Shaping a minibinder against a Sphingomonas toxin

The target, a RelE/ParE family toxin of a type II toxin-antitoxin system from an unclassified Sphingomonas: MRLLWETKARNELRAILDYIGDRNVSAAARMEDAIFGTVEMVLRNPFMYRPGRVRGTREAVAHPNYVIVYKADDDTVTILAVLHARQRYP

The starting binder, 87 residues long: DLLNFSKEEKEEFILSQLSKLRKRQIERVKKVENEEEREKLIEEIIKDMRPYFERLVDRFFSDDPEMLKKLKEQVEKELKELEKEIR

Predicted complex (target, then binder):
Amino acid sequence: MRLLWETKARNELRAILDYIGDRNVSAAARMEDAIFGTVEMVLRNPFMYRPGRVRGTREAVAHPNYVIVYKADDDTVTILAVLHARQRYP
Amino acid sequence: DLLNFSKEEKEEFILSQLSKLRKRQIERVKKVENEEEREKLIEEIIKDMRPYFERLVDRFFSDDPEMLKKLKEQVEKELKELEKEIR
């Protein structure tokens, strides 16, 4: 399964880890592990997670406060966004 | 427009975050006046940052041994420079 990240999603991941790391590097490490651990689960079972707000997308909860928005086809998972759970989207 | 997370973009992601966190830790250490507390803070910073960045490198470059070696060496170099700067 191929993994791609939209530029927006990469920027969001960086911003989240920077925000947490400014306060507590160990907390940033745990969040990094949660987010990438969830991405690994999505790669194994890309159609297991709930539909997203945008047609053709899905949501995986990485942490109670953070959600991964992605799409999947036969051979590719594309990470579209990494959002705080209360953040509006689209 | 969709972008692949290229080798160059993965490298930049890691090094940019390392640079930002390095600057933050310098600022934290400068605020601590007690030398014994400052020394303990320095030890904590290095202890936390090393495995964090090594894991990031592993996740991004797990099947690229050349980049793994390059980036782990660079992370270690940057952490040694940080330690010298804040001691």

The site spans a target strand (L3 to W5) and two helical stretches (R10 to D22, V25 to L43). The binder faces it with an N-terminal loop and two helices. All structures and binding outcomes here are computed, not measured. Each mutant is made from, and compared with, the best binder so far, called the parent.

We begin with L21F, M49R and Y52L. Binder L21, in helix 1, touches target G21; in helix 2, M49 touches target V25 and Y52 covers target A28, A29 and E32. As long as these mutations are included, the binder is predicted to underperform the parent. No reliable pose emerges, perhaps because this small nonpolar patch suits arginine poorly.

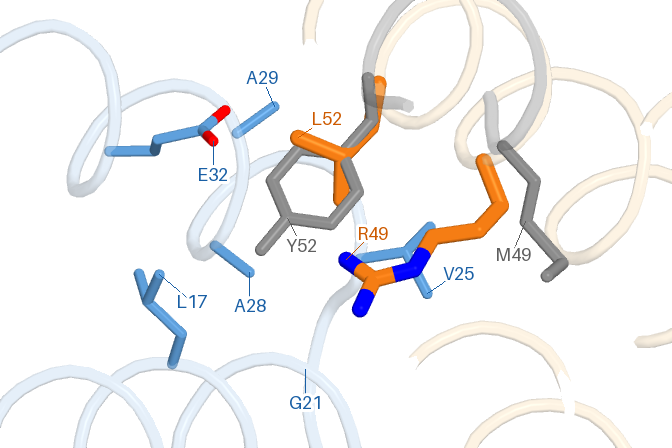
Y52L and M49R near target V25, A28, A29 and E32, with old side chains gray, new ones orange and target residues blue. Here and below, any dashes link polar atoms that lie close in one sampled model; the text counts only contacts that most of the models share.

L21I, M49E and F60E alter contacts with target G21, V25 and F36, respectively. If the binder undergoes these changes, its complex is expected to form less readily. Its placement is uncertain, plausibly because two charges now face hydrophobic partners.

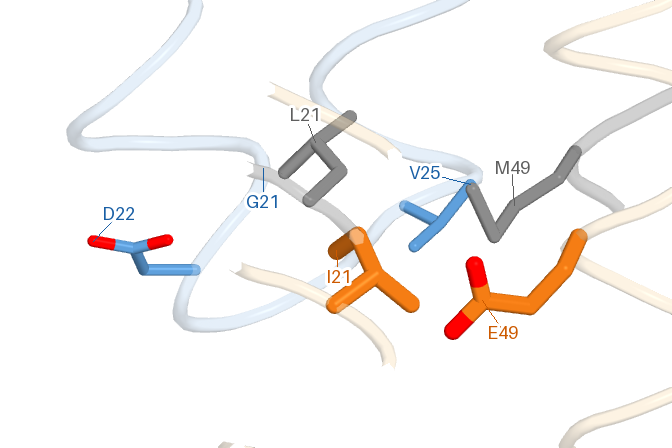
L21I and M49E near target G21, D22 and V25.

F5M changes a loop residue lying against target W5 and R10, and E12M removes a helix 1 salt bridge to target R14. With both, the predicted hold loosens. The model cannot settle on a pose, and either loss could be responsible.

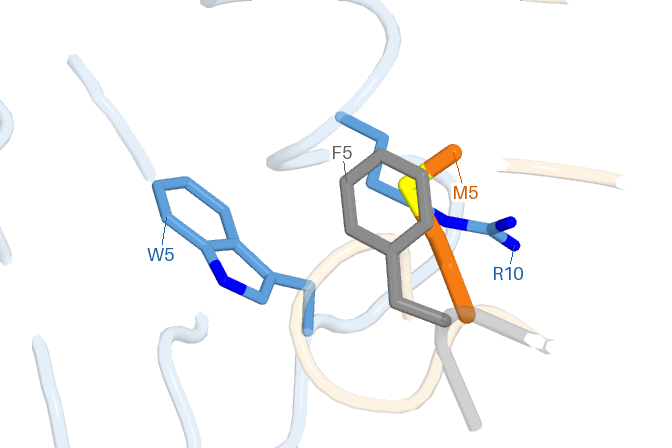
F5M overlaid on the parent's pose, beside target W5 and R10.

Consider Q25V, Y52K and R59K. Binder Q25 grazes target G21 and V25, Y52 covers the target's alanine pair, and R59, in helix 2, bridges target E32, D33 and E40 while touching F36. Here is the call: predicted binding is down. No dependable complex appears; lysine may be a poor substitute for either a ring or arginine's broad charged group.

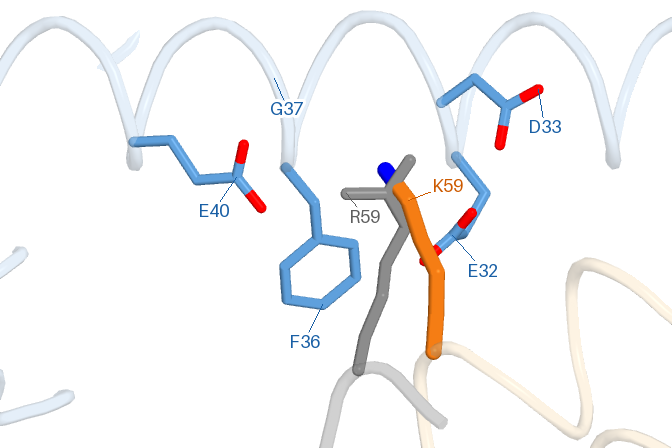
R59K near target E32, D33, F36 and E40.

K20N and R59Y replace residues that salt-bridge target D18 and the acidic cluster around target E32, respectively. Carrying these, the binder is expected to fall short of the parent. The pose is unresolved, possibly because two positive charges leave an acidic surface.

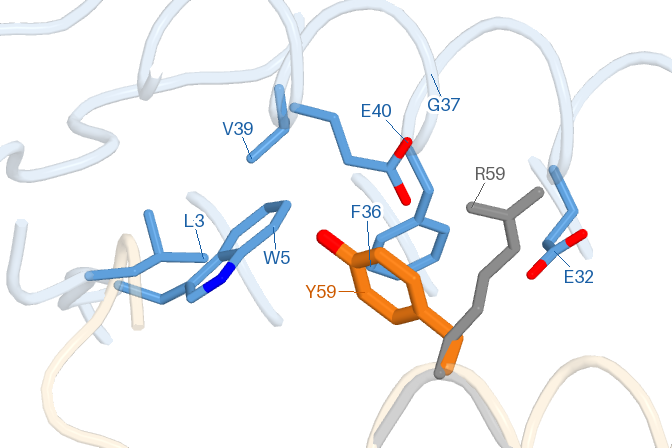
R59Y overlaid on the parent's pose, near target E32, F36 and E40.

In S16W with D48L, the helix 1 serine skims target R14, while the helix 2 aspartate touches target V25 and hydrogen-bonds to S26. The mutant's complex is predicted to form less readily. Its geometry is uncertain, but leucine cannot supply that hydrogen bond, and tryptophan may crowd the interface.

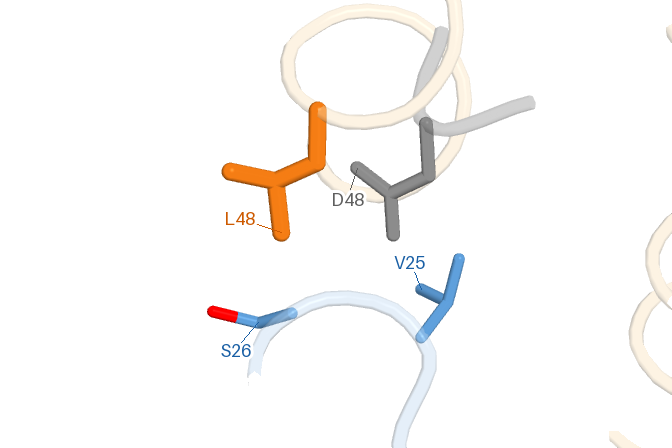
D48L beside target V25 and S26.

Next come F13L, S16A and R59K. Binder F13, in helix 1, rests on target L13 and R14, S16 skims target R14, and R59 meets the acidic cluster. With these mutations, the modelled grip weakens. No convincing pose results, so even conservative swaps may sacrifice necessary shape.

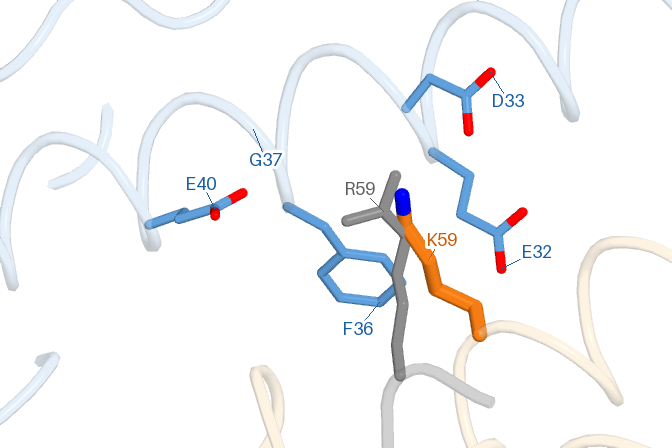
R59K beside target E32, D33 and E40.

K20S removes the salt bridge to target D18, and L56M changes a helix 2 residue lying on target E32. The call is that predicted binding is up, and this mutant becomes the parent. Binder S20 only brushes target D18 and D22, and M56 only brushes target E32. These contacts do not explain the gain, though the lysine bridge appears dispensable.

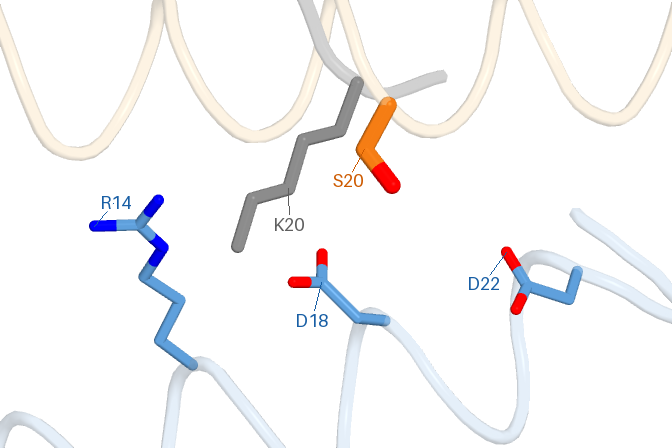
K20S near target R14, D18 and D22.

E9P and F13M change helix 1 residues that bridge target R10 and rest on target L13 and R14, respectively. With them included, the binder is predicted to trail the parent badly. No trustworthy pose remains. Proline may disturb the helix, and methionine lacks a flat ring.

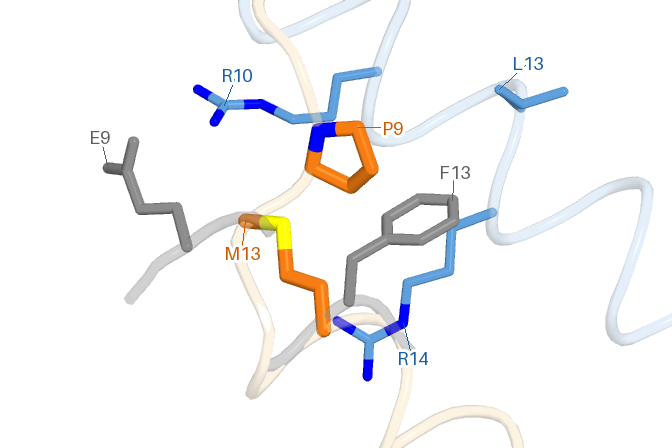
F13M and E9P overlaid on the parent's pose, near target R10, L13 and R14.

L3V and N4G lie in the loop, where binder L3 touches target W5, and N4 touches target L4 and hydrogen-bonds to the W5 backbone. If the binder undergoes both, its complex is expected to form far more readily, so both are kept. V3 makes a backbone hydrogen bond to target W5 and reaches F36, while G4 only skims the strand. Binder E9 and F13 gain packing on target R10 and L17, respectively, although E12, M49 and R59 lose contacts. Glycine's flexibility may let the loop settle against the strand.

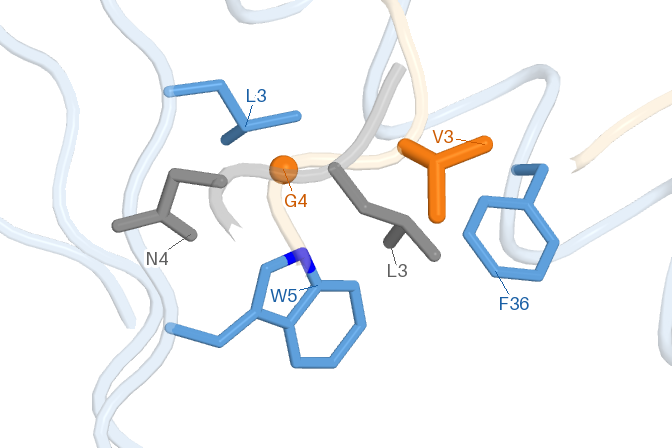
L3V and N4G near target L3, W5 and F36, with the old binder overlaid on the new pose.

Now take F5M with Q25M. Binder F5 lies on target W5 and R10, and Q25 grazes target G21 and D22. The predicted hold loosens. M5 keeps both partners and M25 meets target D22, but binder V3 loses target F36 and binder L21 loses target D22. Methionine may support the loop less well than a ring.

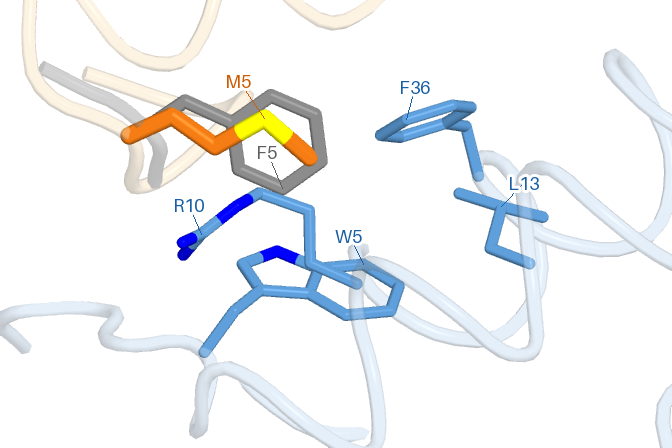
F5M among target W5, R10, L13 and F36.

E9Q neutralizes a salt bridge to target R10, and Y52F removes the hydroxyl from the ring covering target V25, A28 and A29. The call: predicted binding is flat, and the parent stays. Both new residues keep their packing, with minor contact shifts elsewhere, suggesting that neither charge nor hydroxyl is essential.

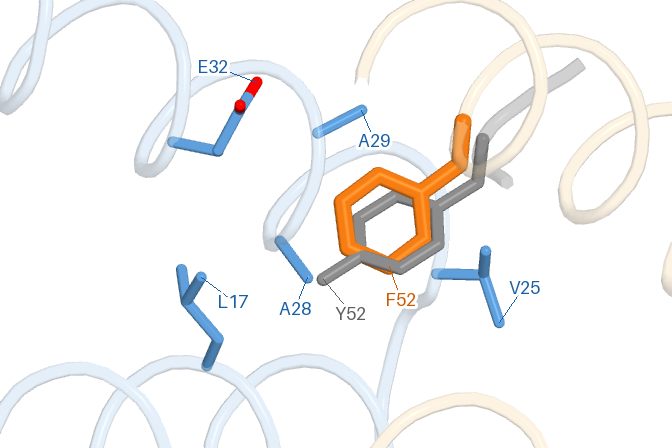
Y52F beside target V25, A28 and A29.

F5Q, Q25F and R55E alter, respectively, the ring on target W5 and R10, a light contact near target G21, and a helix 2 salt bridge to target D33. This binder is expected to underperform the parent by a wide margin. It finds no clear pose; losing the ring and setting acid against acid are both plausible causes.

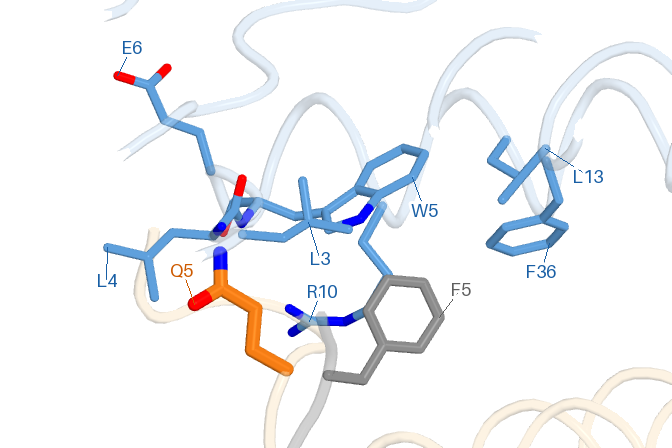
F5Q overlaid on the parent's pose, near target W5, R10 and F36.

Consider L2Y, F13V and S16Q. Binder L2, in the loop, touches target E40, F13 spans target R10, L13, R14 and L17, and S16 touches target R14. The complex is predicted to form much less readily. Its arrangement is uncertain, but valine is probably too small to replace F13.

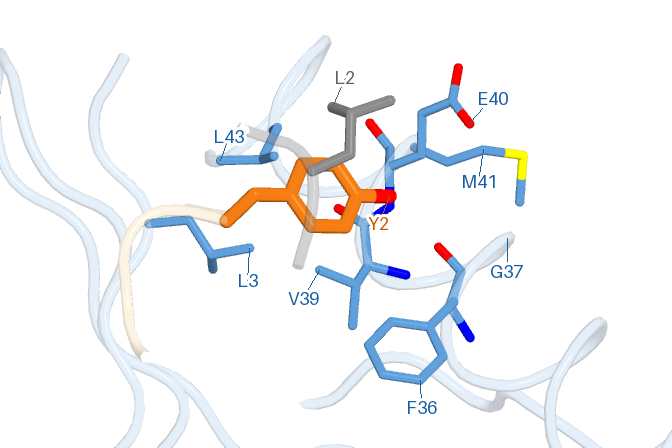
L2Y overlaid on the parent's pose, near target F36, V39, E40 and L43.

Q25Y enlarges the residue grazing target G21 and D22, while R55K changes the one bridging target D33. With these, the predicted hold is about unchanged, and neither is kept. K55 preserves the bridge; Y25 hydrogen-bonds to the target's G21 backbone and touches D22 and V25. Lost packing at binder L21 and D48 may offset the additions.

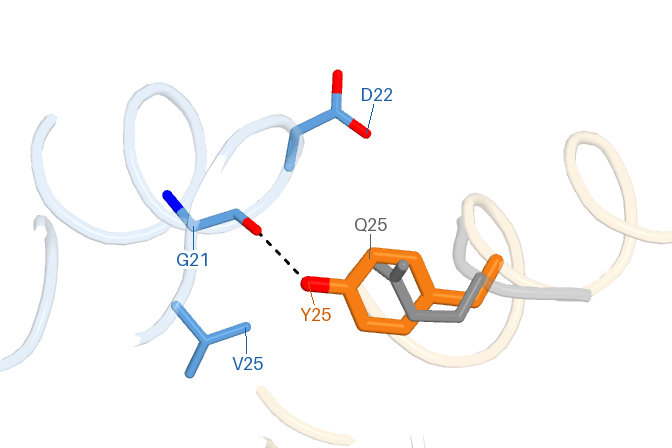
Q25Y beside target G21, D22 and V25.

G4N restores asparagine where glycine skims target L3 to W5, and K30E changes a helix 1 residue with no lasting target contact. Here the call is that predicted binding is sharply down. N4 still only skims and E30 stays clear, but binder V3 loses its backbone bond to target W5. That points toward a need for glycine, though the charge reversal could contribute.

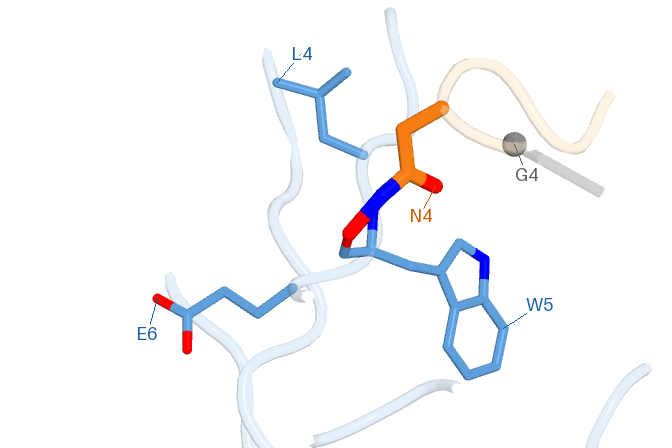
G4N near target L4, W5 and E6, with the old binder overlaid on the new pose.

F5R, E9R and R59M replace the ring on target W5 and R10, the bridge to target R10, and the arginine meeting target E32, D33 and F36. With all three included, the binder is predicted to fall far behind the parent. It adopts a different pose: neither new arginine holds a contact, and M59 lands on target A34, H63 and P64. Repulsion from target R10 and the lost bridges are likely reasons.

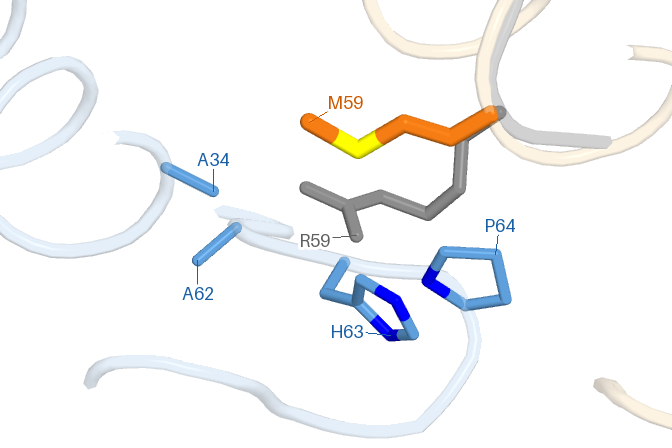
R59M near target A34, H63 and P64, with the old binder overlaid on the new pose.

E9Q and Y52F, at the contacts with target R10 and the alanine patch, return alongside Q17L, which replaces a helix 1 hydrogen bond to target D18. The complex is expected to form more readily, and all three are kept. Binder L17 nestles against target R14, L17 and D18, while binder S20, L21 and R24 gain contacts with target D18. Q9 keeps its packing and F52 adds target E32. Since E9Q with Y52F was neutral, Q17L likely supplies the gain through better hydrophobic packing.

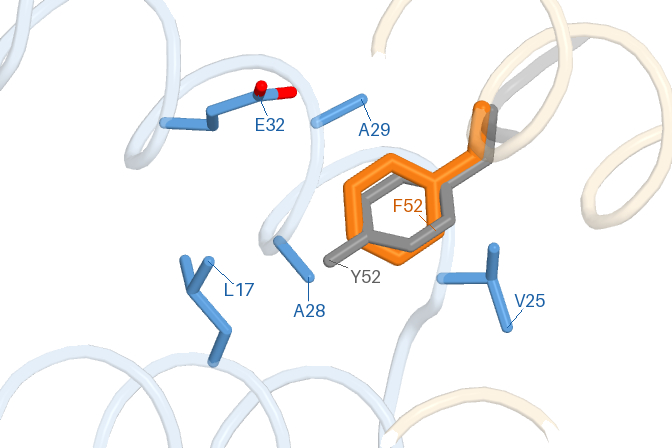
Y52F beside target V25, A28, A29 and E32.

This is the best design overall, with a confident modelled interface and predicted binding far better than the start. It carries L3V, N4G, E9Q, Q17L, K20S, Y52F and L56M.

Its sequence: DLVGFSKEQKEEFILSLLSSLRKRQIERVKKVENEEEREKLIEEIIKDMRPFFERMVDRFFSDDPEMLKKLKEQVEKELKELEKEIR

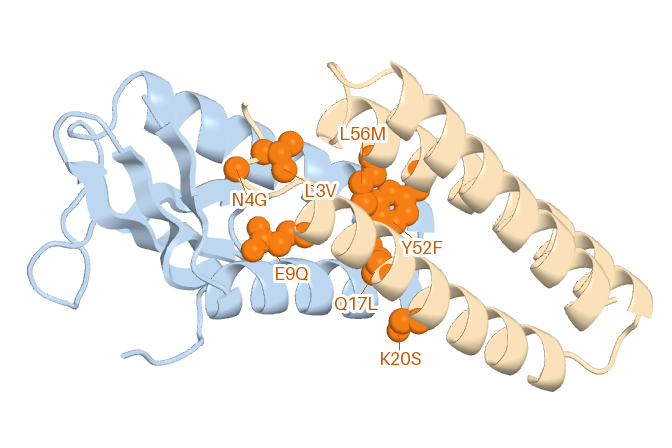
The whole final complex, target pale blue and binder pale orange, with side chains that differ from the start as orange spheres.

What does this target want? The predictions favor a binder loop with V3 and G4, bonded through its backbone to target W5. They favor binder rings at F5 against target W5 and R10, F13 against target R10 to L17, and position 52 over target V25 to A29. Binder position 17 suits leucine, while M49 and F60 supply nonpolar partners for target V25 and F36. Binder R24, R55 and R59 answer the target's acids at D18, D22, E32 and D33, with lysine tolerated at 55. Binder positions 9 and 20 need no charge.

The predictions argue against replacing F5, F13 or R59, restoring N4, placing charges on nonpolar patches, or setting like charges face to face. Because mutations came in groups, most of these single-position preferences remain inferences.